# A nanobody against an alphaproteobacterial surface antigen domain

The target is a surface antigen domain-containing protein from Alphaproteobacteria.

Target sequence: MSDEPALGSSDEAIASRNLQQALEKSLSGESLRWQNPSNGTSGTVTPVSTWKTANGTYCRSYRERITLGSGESVRRNGVACRSPEAVWRAT

Starting nanobody, numbered sequentially rather than by an antibody scheme: EVQLVESGGGVVQPGGSLRLSCAASGFTFSSYHMSWVRQAPGKGPEWVSWINKGGSSTFYADSVKGRFTISRDNSKNTLYLQMNSLRPEDTALYYCARDSGSPDDDDEGYSSQGTLVTVSS

Modelled complex:
């Protein structure tokens, strides 16, 4: 299934690494910025809510704000939970 | 000991309304941001809404924005979720959660066991 937002694969790779770092290390409300110098796309991710499920698993909600090289804005929201391998997996 | 106990779930027809309550005890409620989270059968958790400790700032998932309202009454140690214009896809276990601020912050995170909301015609 193709991705309808205009992010390319290099943008998604950078955003994915930035998301992992933000979810693991940033406080709620603290934005973590990224940039793709090859095309001028940039973005931030901000964790919003952080909670622990009854099973002891941490989950966080987050917001992404992305500005494409064209100047067009993309907003994405999500929830991810921390796996036993210390990788945050989107739900 | 920390306790979060929610109530107000039930079965409702599409277009209906429900108000969920979450009663907090065992901690200083007014010092914590709070969230509502839901989980449909067989699905992962979906964050619904968040409110800061003073009640002055709120955020909503796009899927509920305009229909749901989070609020709190710090004098009663209670968090609320007003759910209007309910749809079948809102069917889920709803639980309230104390925000920890980070995933490793002295194990401050906590969530309730949940109350079932079923929206069915």
């Amino acid at each position: 299934m193709s991705d309808e937002p205009a992010l390319g694969s290099s943008d998604e790779a950078i955003a994915s690494r930035n998301l992992q770092q933000a979810l693991e290390k940033s406080l709620s409300g603290e934005s973590l910025r990224w940039q793709n110098p090859s095309n001028g796309t940039s973005g931030t991710v901000t964790p919003v809510s952080t909670w622990k499920t009854a099973n002891g698993t941490y989950c966080r909600s987050y917001r992404e704000r992305i500005t494409l090289g064209s100047g067009e804005s993309v907003r994405r929201n999500g929830v991810a939970c921390r796996s036993p391998e210390a990788v945050w997996r989107a739900t | 000991e920390v306790q979060l106990v929610e109530s107000g779930g039930g079965v409702v027809q599409p277009g209906g309304s429900l108000r969920l309550s979450c009663a907090a005890s065992g901690f200083t409620f007014s010092s914590y941001h709070m969230s509502w989270v839901r989980q449909a059968p067989g699905k992962g958790p979906e964050w619904v809404s968040w409110i800061n400790k003073g009640g002055s700032s709120t955020f909503y998932a796009d899927s509920v924005k305009g229909r749901f309202t989070i609020s709190r009454d710090n004098s009663k140690n209670t968090l609320y979720l007003q759910m209007n214009s309910l749809r079948p896809e809102d069917t889920a276990l709803y639980y309230c959660a104390r925000d920890s601020g980070s995933p490793d912050d002295d194990d401050e995170g906590y969530s309730s066991q949940g109350t079932l909301v079923t929206v069915s015609s």

All structures, and all judgments of whether binding rises, falls or holds, are computed rather than measured.

## The binder loop at target Thr50 and Tyr58

The first mutant, D99V, replaces binder Asp99, which lies against target Ser49 and Thr50 and hydrogen-bonds to the Thr50 backbone. Predicted binding is greatly diminished, and the starting design remains the parent sequence. The mutant cannot be placed reliably on the target. Valine's side chain cannot hydrogen-bond, so a polar anchor is probably lost.

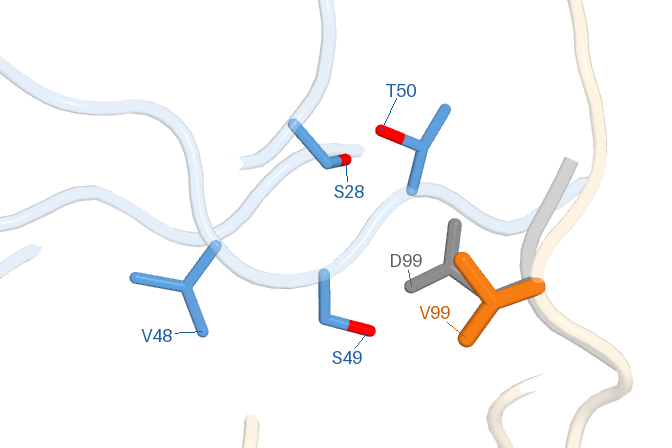
D99V laid onto the parent's pose, with the old side chain gray, the new one orange, and target Ser28, Val48, Ser49 and Thr50 blue. Each close-up shows one of several predicted models, with close polar atoms joined by dashes; only those that persist from model to model count as bonds in the text.

S100L+G101L+S102D+P103I alters the adjoining stretch. Binder Ser100 pairs backbones with target Thr50, the Gly101 backbone bonds to target Ser28 and Arg60, Ser102 makes only glancing contact, and Pro103 rests on target Tyr58, Arg60 and Trp88. Per the model, the combination lowers affinity. The backbone bonds persist, Asp102 meets target Leu27, and Ile103 exchanges target Arg60 for Arg82. The cost may lie elsewhere, as binder Tyr95 and Ser111 lose hydrogen bonds to target Trp51 and Lys52.

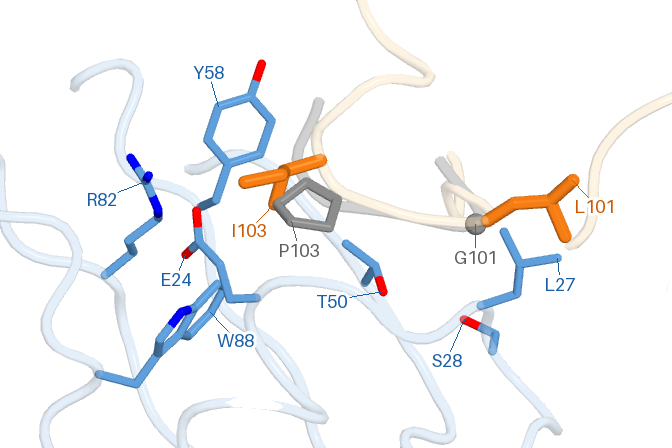
P103I and G101L, with target Ser28, Tyr58, Arg82 and Trp88.

S102R changes only the serine, which grazes target Leu27, Thr50, Tyr58 and Arg60. Under this substitution, the interface is predicted to become neither stronger nor weaker, and the parent sequence stands. Arg102 lies against target Leu27 and bonds to the Lys25 backbone, while binder Asp104 gains a salt bridge to target Arg82. These gains may only repay the cost of desolvating and ordering charged side chains.

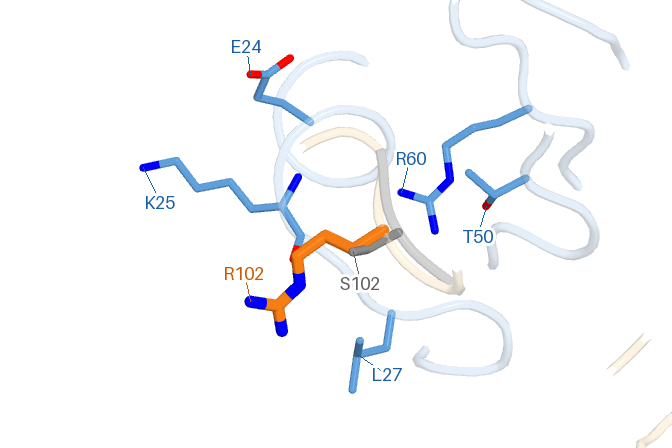
S102R, with target Glu24, Lys25, Leu27, Thr50 and Arg60.

S100L+G101L+S102T+P103L again replaces the stretch facing target Ser28, Thr50, Tyr58, Arg60 and Trp88. As a result, computed affinity decreases. No dependable binding geometry emerges, so contacts cannot explain the loss or assign it to one substitution.

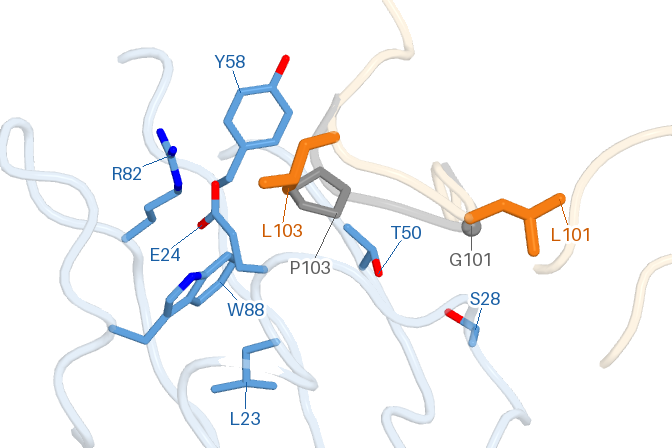
P103L and G101L, with target Ser28, Tyr58, Arg82 and Trp88.

## The loop's flanks and target Lys52

D107G removes the binder aspartate that forms a salt bridge with target Lys52. When it is introduced into the parent sequence, predicted binding holds steady, and it is not retained. Gly107 has no lasting contact, while binder Tyr95 gains packing against target Trp51, and Pro103 against target Glu24. The salt bridge appears dispensable, or else the new packing offsets its loss.

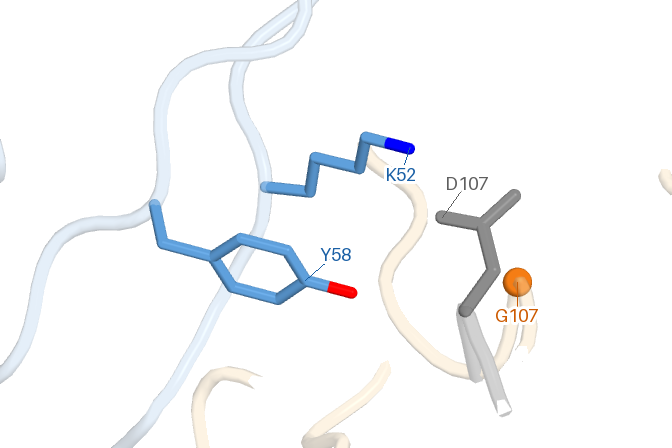
D107G, with target Lys52 and Tyr58.

In S57N+G101L+P103I+G109S, the old Ser57 has no steady partner and Gly109 only brushes target Lys52 and Tyr58. Gly101 bonds to target Ser28 and Arg60, and Pro103 sits on target Tyr58, Arg60 and Trp88. This mutant is modelled as a compromised binder. Asn57 and Ser109 form no stable contacts, Leu101 keeps the backbone bonds, and Ile103 trades target Arg60 for Arg82. Binder Pro45 loses its packing with target Thr91, and the hydrogen bonds from binder Tyr95 and Ser111 vanish again, suggesting that the altered loop unsettles the neighbouring interface.

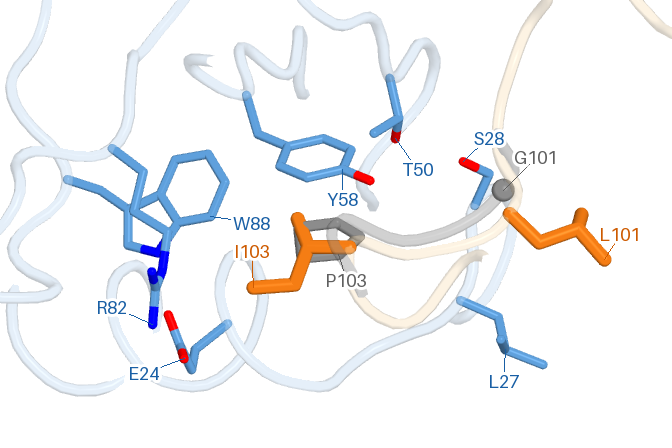
P103I and G101L, with target Leu27, Ser28, Tyr58, Arg82 and Trp88.

Mutant R98Q replaces a binder arginine that only skims target Thr50 and Trp51. Predicted binding is enhanced, and this becomes the parent sequence. Gln98 touches the target just as lightly, but the backbones of binder Asp106 and Glu108 now bond to target Lys52, and binder Tyr95 packs against target Trp51. The effect is probably indirect: a smaller, neutral residue may let the loop settle nearer the positively charged lysine.

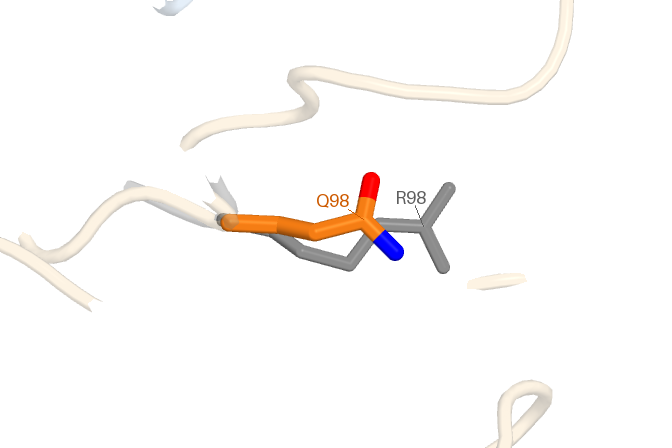
R98Q, with no target residue near enough to be drawn.

## The target patch around Glu24, Arg82 and Trp88

W50L+G101L+S102R+P103W alters binder Trp50, which covers target Val48 and Ser49, along with Gly101 at target Ser28, the loosely engaged Ser102, and Pro103 on target Tyr58, Arg60 and Trp88. Per the model, the set boosts affinity, and all four substitutions are carried forward.

Trp103 spreads across target Glu24, Tyr58, Arg82 and Trp88 and hydrogen-bonds to the Glu24 backbone. Arg102 lies on target Leu27, Leu101 adds backbone bonding to target Ser28, and binder Asp99 gains a bond to target Ser49. Leu50 hardly reaches the target. An indole plausibly suits this patch of aromatic rings and long charged side chains, but no single substitution can be credited.

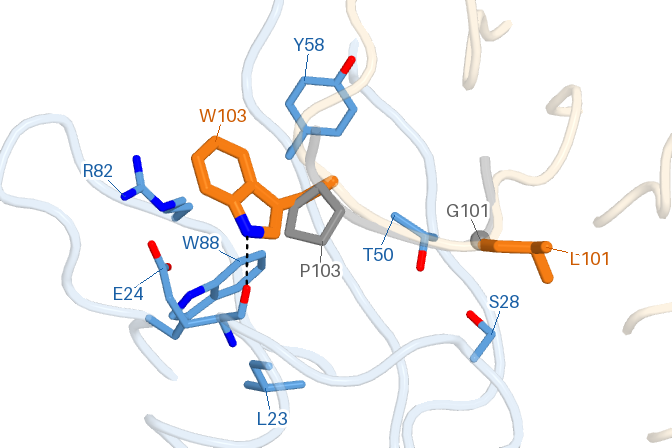
P103W and G101L, with target Glu24, Ser28, Tyr58, Arg82 and Trp88.

L50W+Q98R+L101G+R102S leaves Trp103 as the only difference from the start. It replaces the barely engaged Leu50 and Gln98, Leu101 at target Ser28 and Arg60, and Arg102 on target Leu27. Under these reversions, the predicted interface becomes much weaker. Trp50 regains its packing, but Ser102 scarcely reaches Leu27, and hydrogen bonding thins between binder residues 99 to 101 and target Ser28, Ser49 and Thr50. Trp103 alone therefore seems insufficient to explain the parent's advantage.

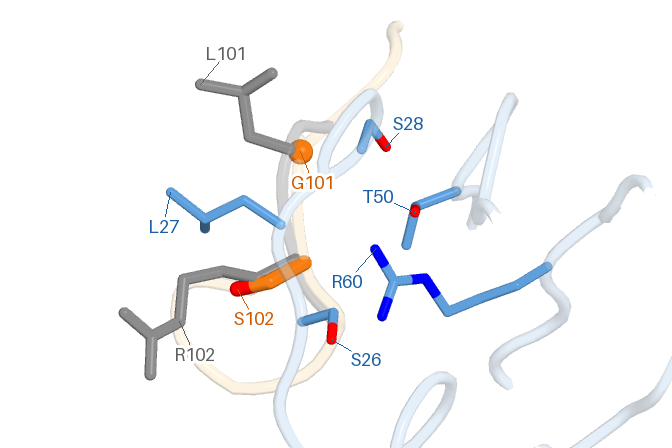
L101G and R102S, with target Leu27, Ser28, Thr50 and Arg60.

D105W replaces a binder aspartate whose backbone bonds to target Tyr58. As a result, affinity is expected to decrease. Trp105 bonds to target Glu24 and contacts Thr50, Tyr58, Arg82 and Trp88, while binder Trp103 loses its hold on Glu24. The two indoles probably compete for one patch. Binder Lys65 also comes near target Arg63, a possible source of repulsion.

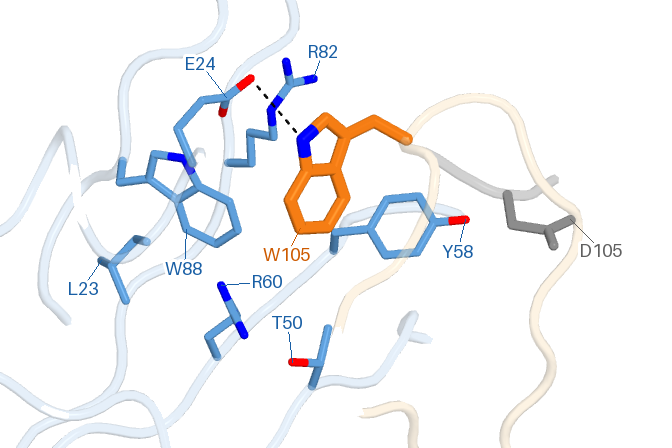
D105W, with the old binder laid onto the new pose beside target Glu24, Tyr58, Arg82 and Trp88.

## The target strand from Val48 to Trp51

D99Y replaces the aspartate that now bonds to both target Ser49 and the Thr50 backbone. When it enters the parent sequence, computed binding declines sharply. Tyr99 touches target Ser28 and Ser49 and bonds to the Val48 backbone instead, while binder Trp47 loses its packing with target Trp51. The long phenol apparently cannot reproduce the geometry of a short carboxylate.

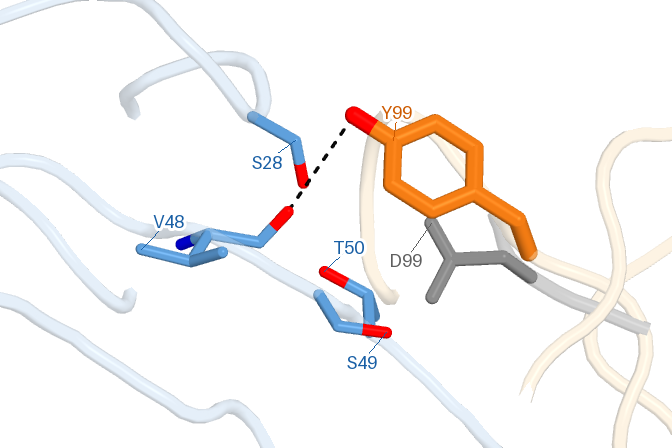
D99Y, with target Ser28, Val48, Ser49 and Thr50.

S100F changes a binder serine that rests on target Thr50 and bonds through its backbone to target Ser28 and Thr50. This mutant is predicted to be an improved binder and becomes the parent sequence. Phe100 keeps the Thr50 interactions but not the bond to Ser28. The backbone of binder Asp107 takes over from Asp105 at target Tyr58, and binder Pro45 and Asp106 lose backbone bonds to target Thr91 and Lys52. These contacts do not readily explain the gain; the ring may shield Thr50 or steady the loop.

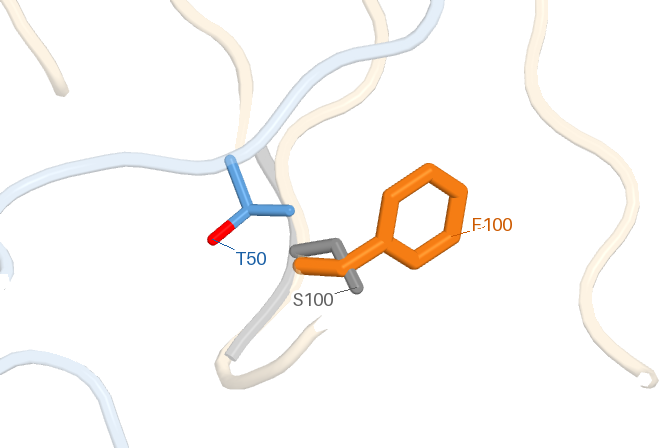
S100F, with target Thr50.

Mutant D99L puts a similarly sized, nonpolar residue in place of the aspartate, which still touches target Ser49 and bonds to the Thr50 backbone. Modelled binding is severely diminished. Leu99 contacts target Ser49 and Trp51 without that bond, and binder Trp47 loses its packing with target Val48 and Ser49. Taken with valine and tyrosine, this suggests that position 99 needs a compact hydrogen-bond acceptor.

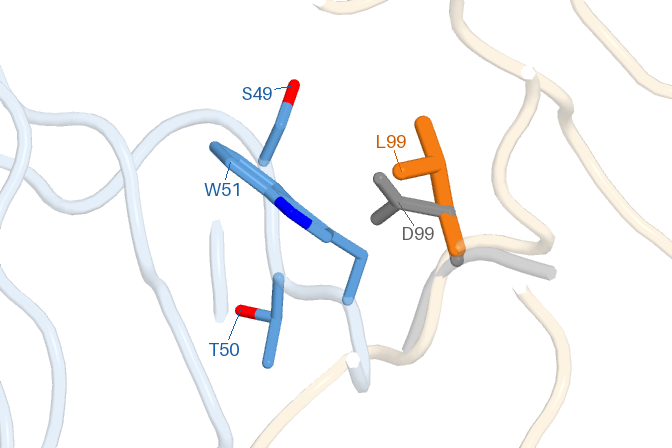
D99L, with target Ser49, Thr50 and Trp51.

D99S+F100L+R102L+Y110K replaces Asp99 and Phe100 along target Ser49 and Thr50, Arg102 on target Leu27, and Tyr110, which just reaches target Lys52. Per the model, the combination greatly lowers affinity. The complex is too uncertain for contacts to be read. Serine may be too short to stand in for aspartate, although the other substitutions could also contribute.

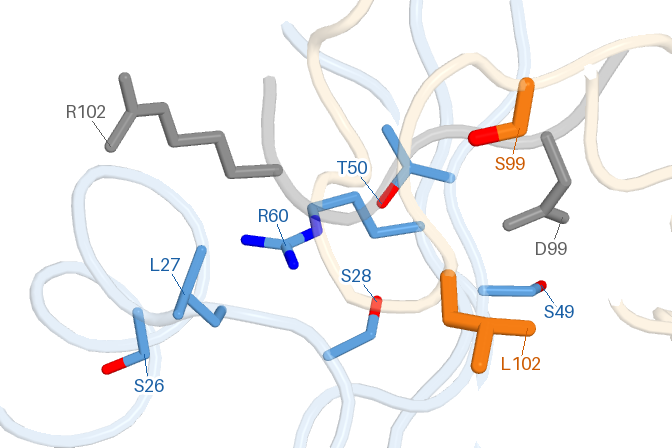
R102L and D99S laid onto the parent's pose, with target Leu27, Ser28, Ser49 and Thr50.

## The loop tip over target Tyr58 and Trp88

Q98R+R102D+W103P+G109A alters the marginally contacting Gln98 and Gly109, Arg102 on target Leu27, and Trp103 on target Glu24, Tyr58, Arg82 and Trp88. Under this set, the interface is predicted to become far weaker. Asp102 still meets Leu27, Arg98 remains peripheral, and Ala109 has no steady partner. Pro103 covers target Tyr58, Arg60 and Trp88 but leaves Glu24 and Arg82, and binder Tyr95 releases target Trp51. The smaller tip and the return of Arg98 are plausible causes, though neither is isolated here.

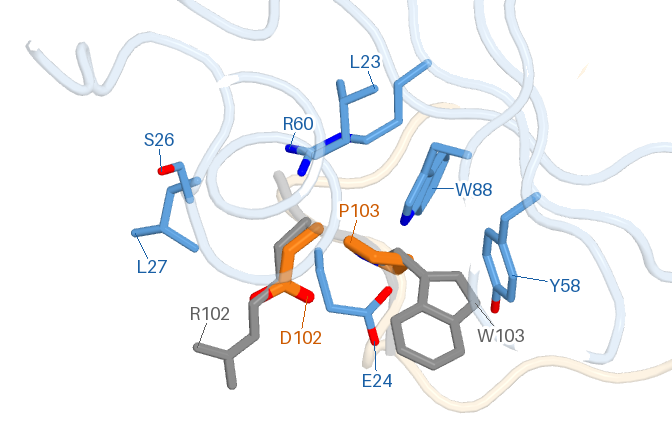
W103P and R102D, with target Glu24, Leu27, Tyr58, Arg60 and Trp88.

W103I changes only the tryptophan spanning target Glu24, Tyr58, Arg82 and Trp88. With this substitution, predicted affinity holds, and the parent sequence is kept. Ile103 retains all these partners except Glu24, and binder Asp107 loses its backbone bond to Tyr58. Hydrophobic coverage of the patch thus appears to matter more than the indole itself.

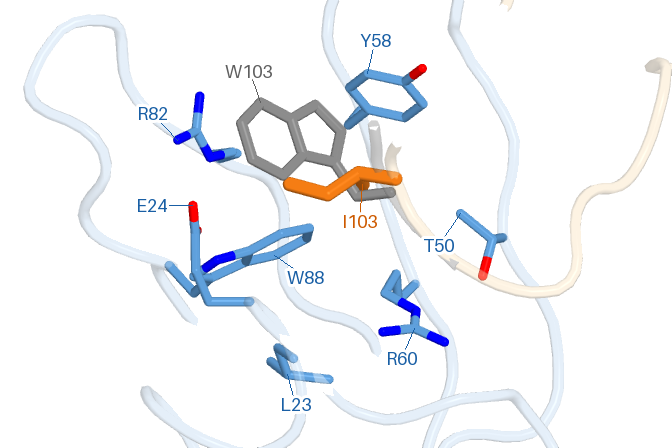
W103I, with target Glu24, Tyr58, Arg82 and Trp88.

## The interface as a whole

The best design carries W50L+R98Q+S100F+G101L+S102R+P103W. It is predicted to bind far better than the start, with a confidently modelled interface.

Final sequence: EVQLVESGGGVVQPGGSLRLSCAASGFTFSSYHMSWVRQAPGKGPEWVSLINKGGSSTFYADSVKGRFTISRDNSKNTLYLQMNSLRPEDTALYYCAQDFLRWDDDDEGYSSQGTLVTVSS

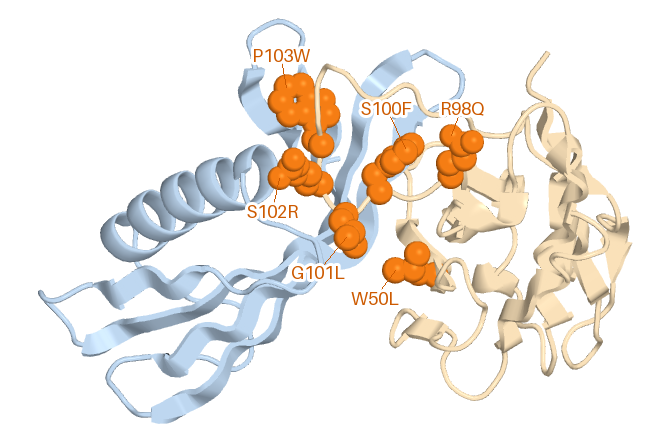
The final complex, with the target pale blue, the binder pale orange, and side chains that differ from the start as orange spheres.

The predictions favor a binder that grips the target strand from Val48 to Trp51. Binder Val37, Trp47, Tyr95 and Ala97 give target Trp51 nonpolar and aromatic surroundings, and several poorer mutants lose the Tyr95 hydrogen bond. The clearest preference is for binder Asp99, whose short carboxylate bonds to the target's Thr50 backbone. On either side, neutral Gln98 and aromatic Phe100 each improve predicted binding as single substitutions.

Farther along the loop, the favored arrangement has backbone bonds from position 101 to target Ser28 and Arg60, a side chain at 102 reaching target Leu27, and tryptophan or isoleucine at 103 over target Tyr58, Arg82 and Trp88. The benefit of binder Leu50, Leu101, Arg102 and Trp103 is seen only as a group, and the salt bridge from binder Asp107 appears optional.

The predictions disfavor hydrophobic or bulky residues at 99, arginine at 98, a second tryptophan at 105, and loop changes that gain local packing while loosening the contacts around target Trp51.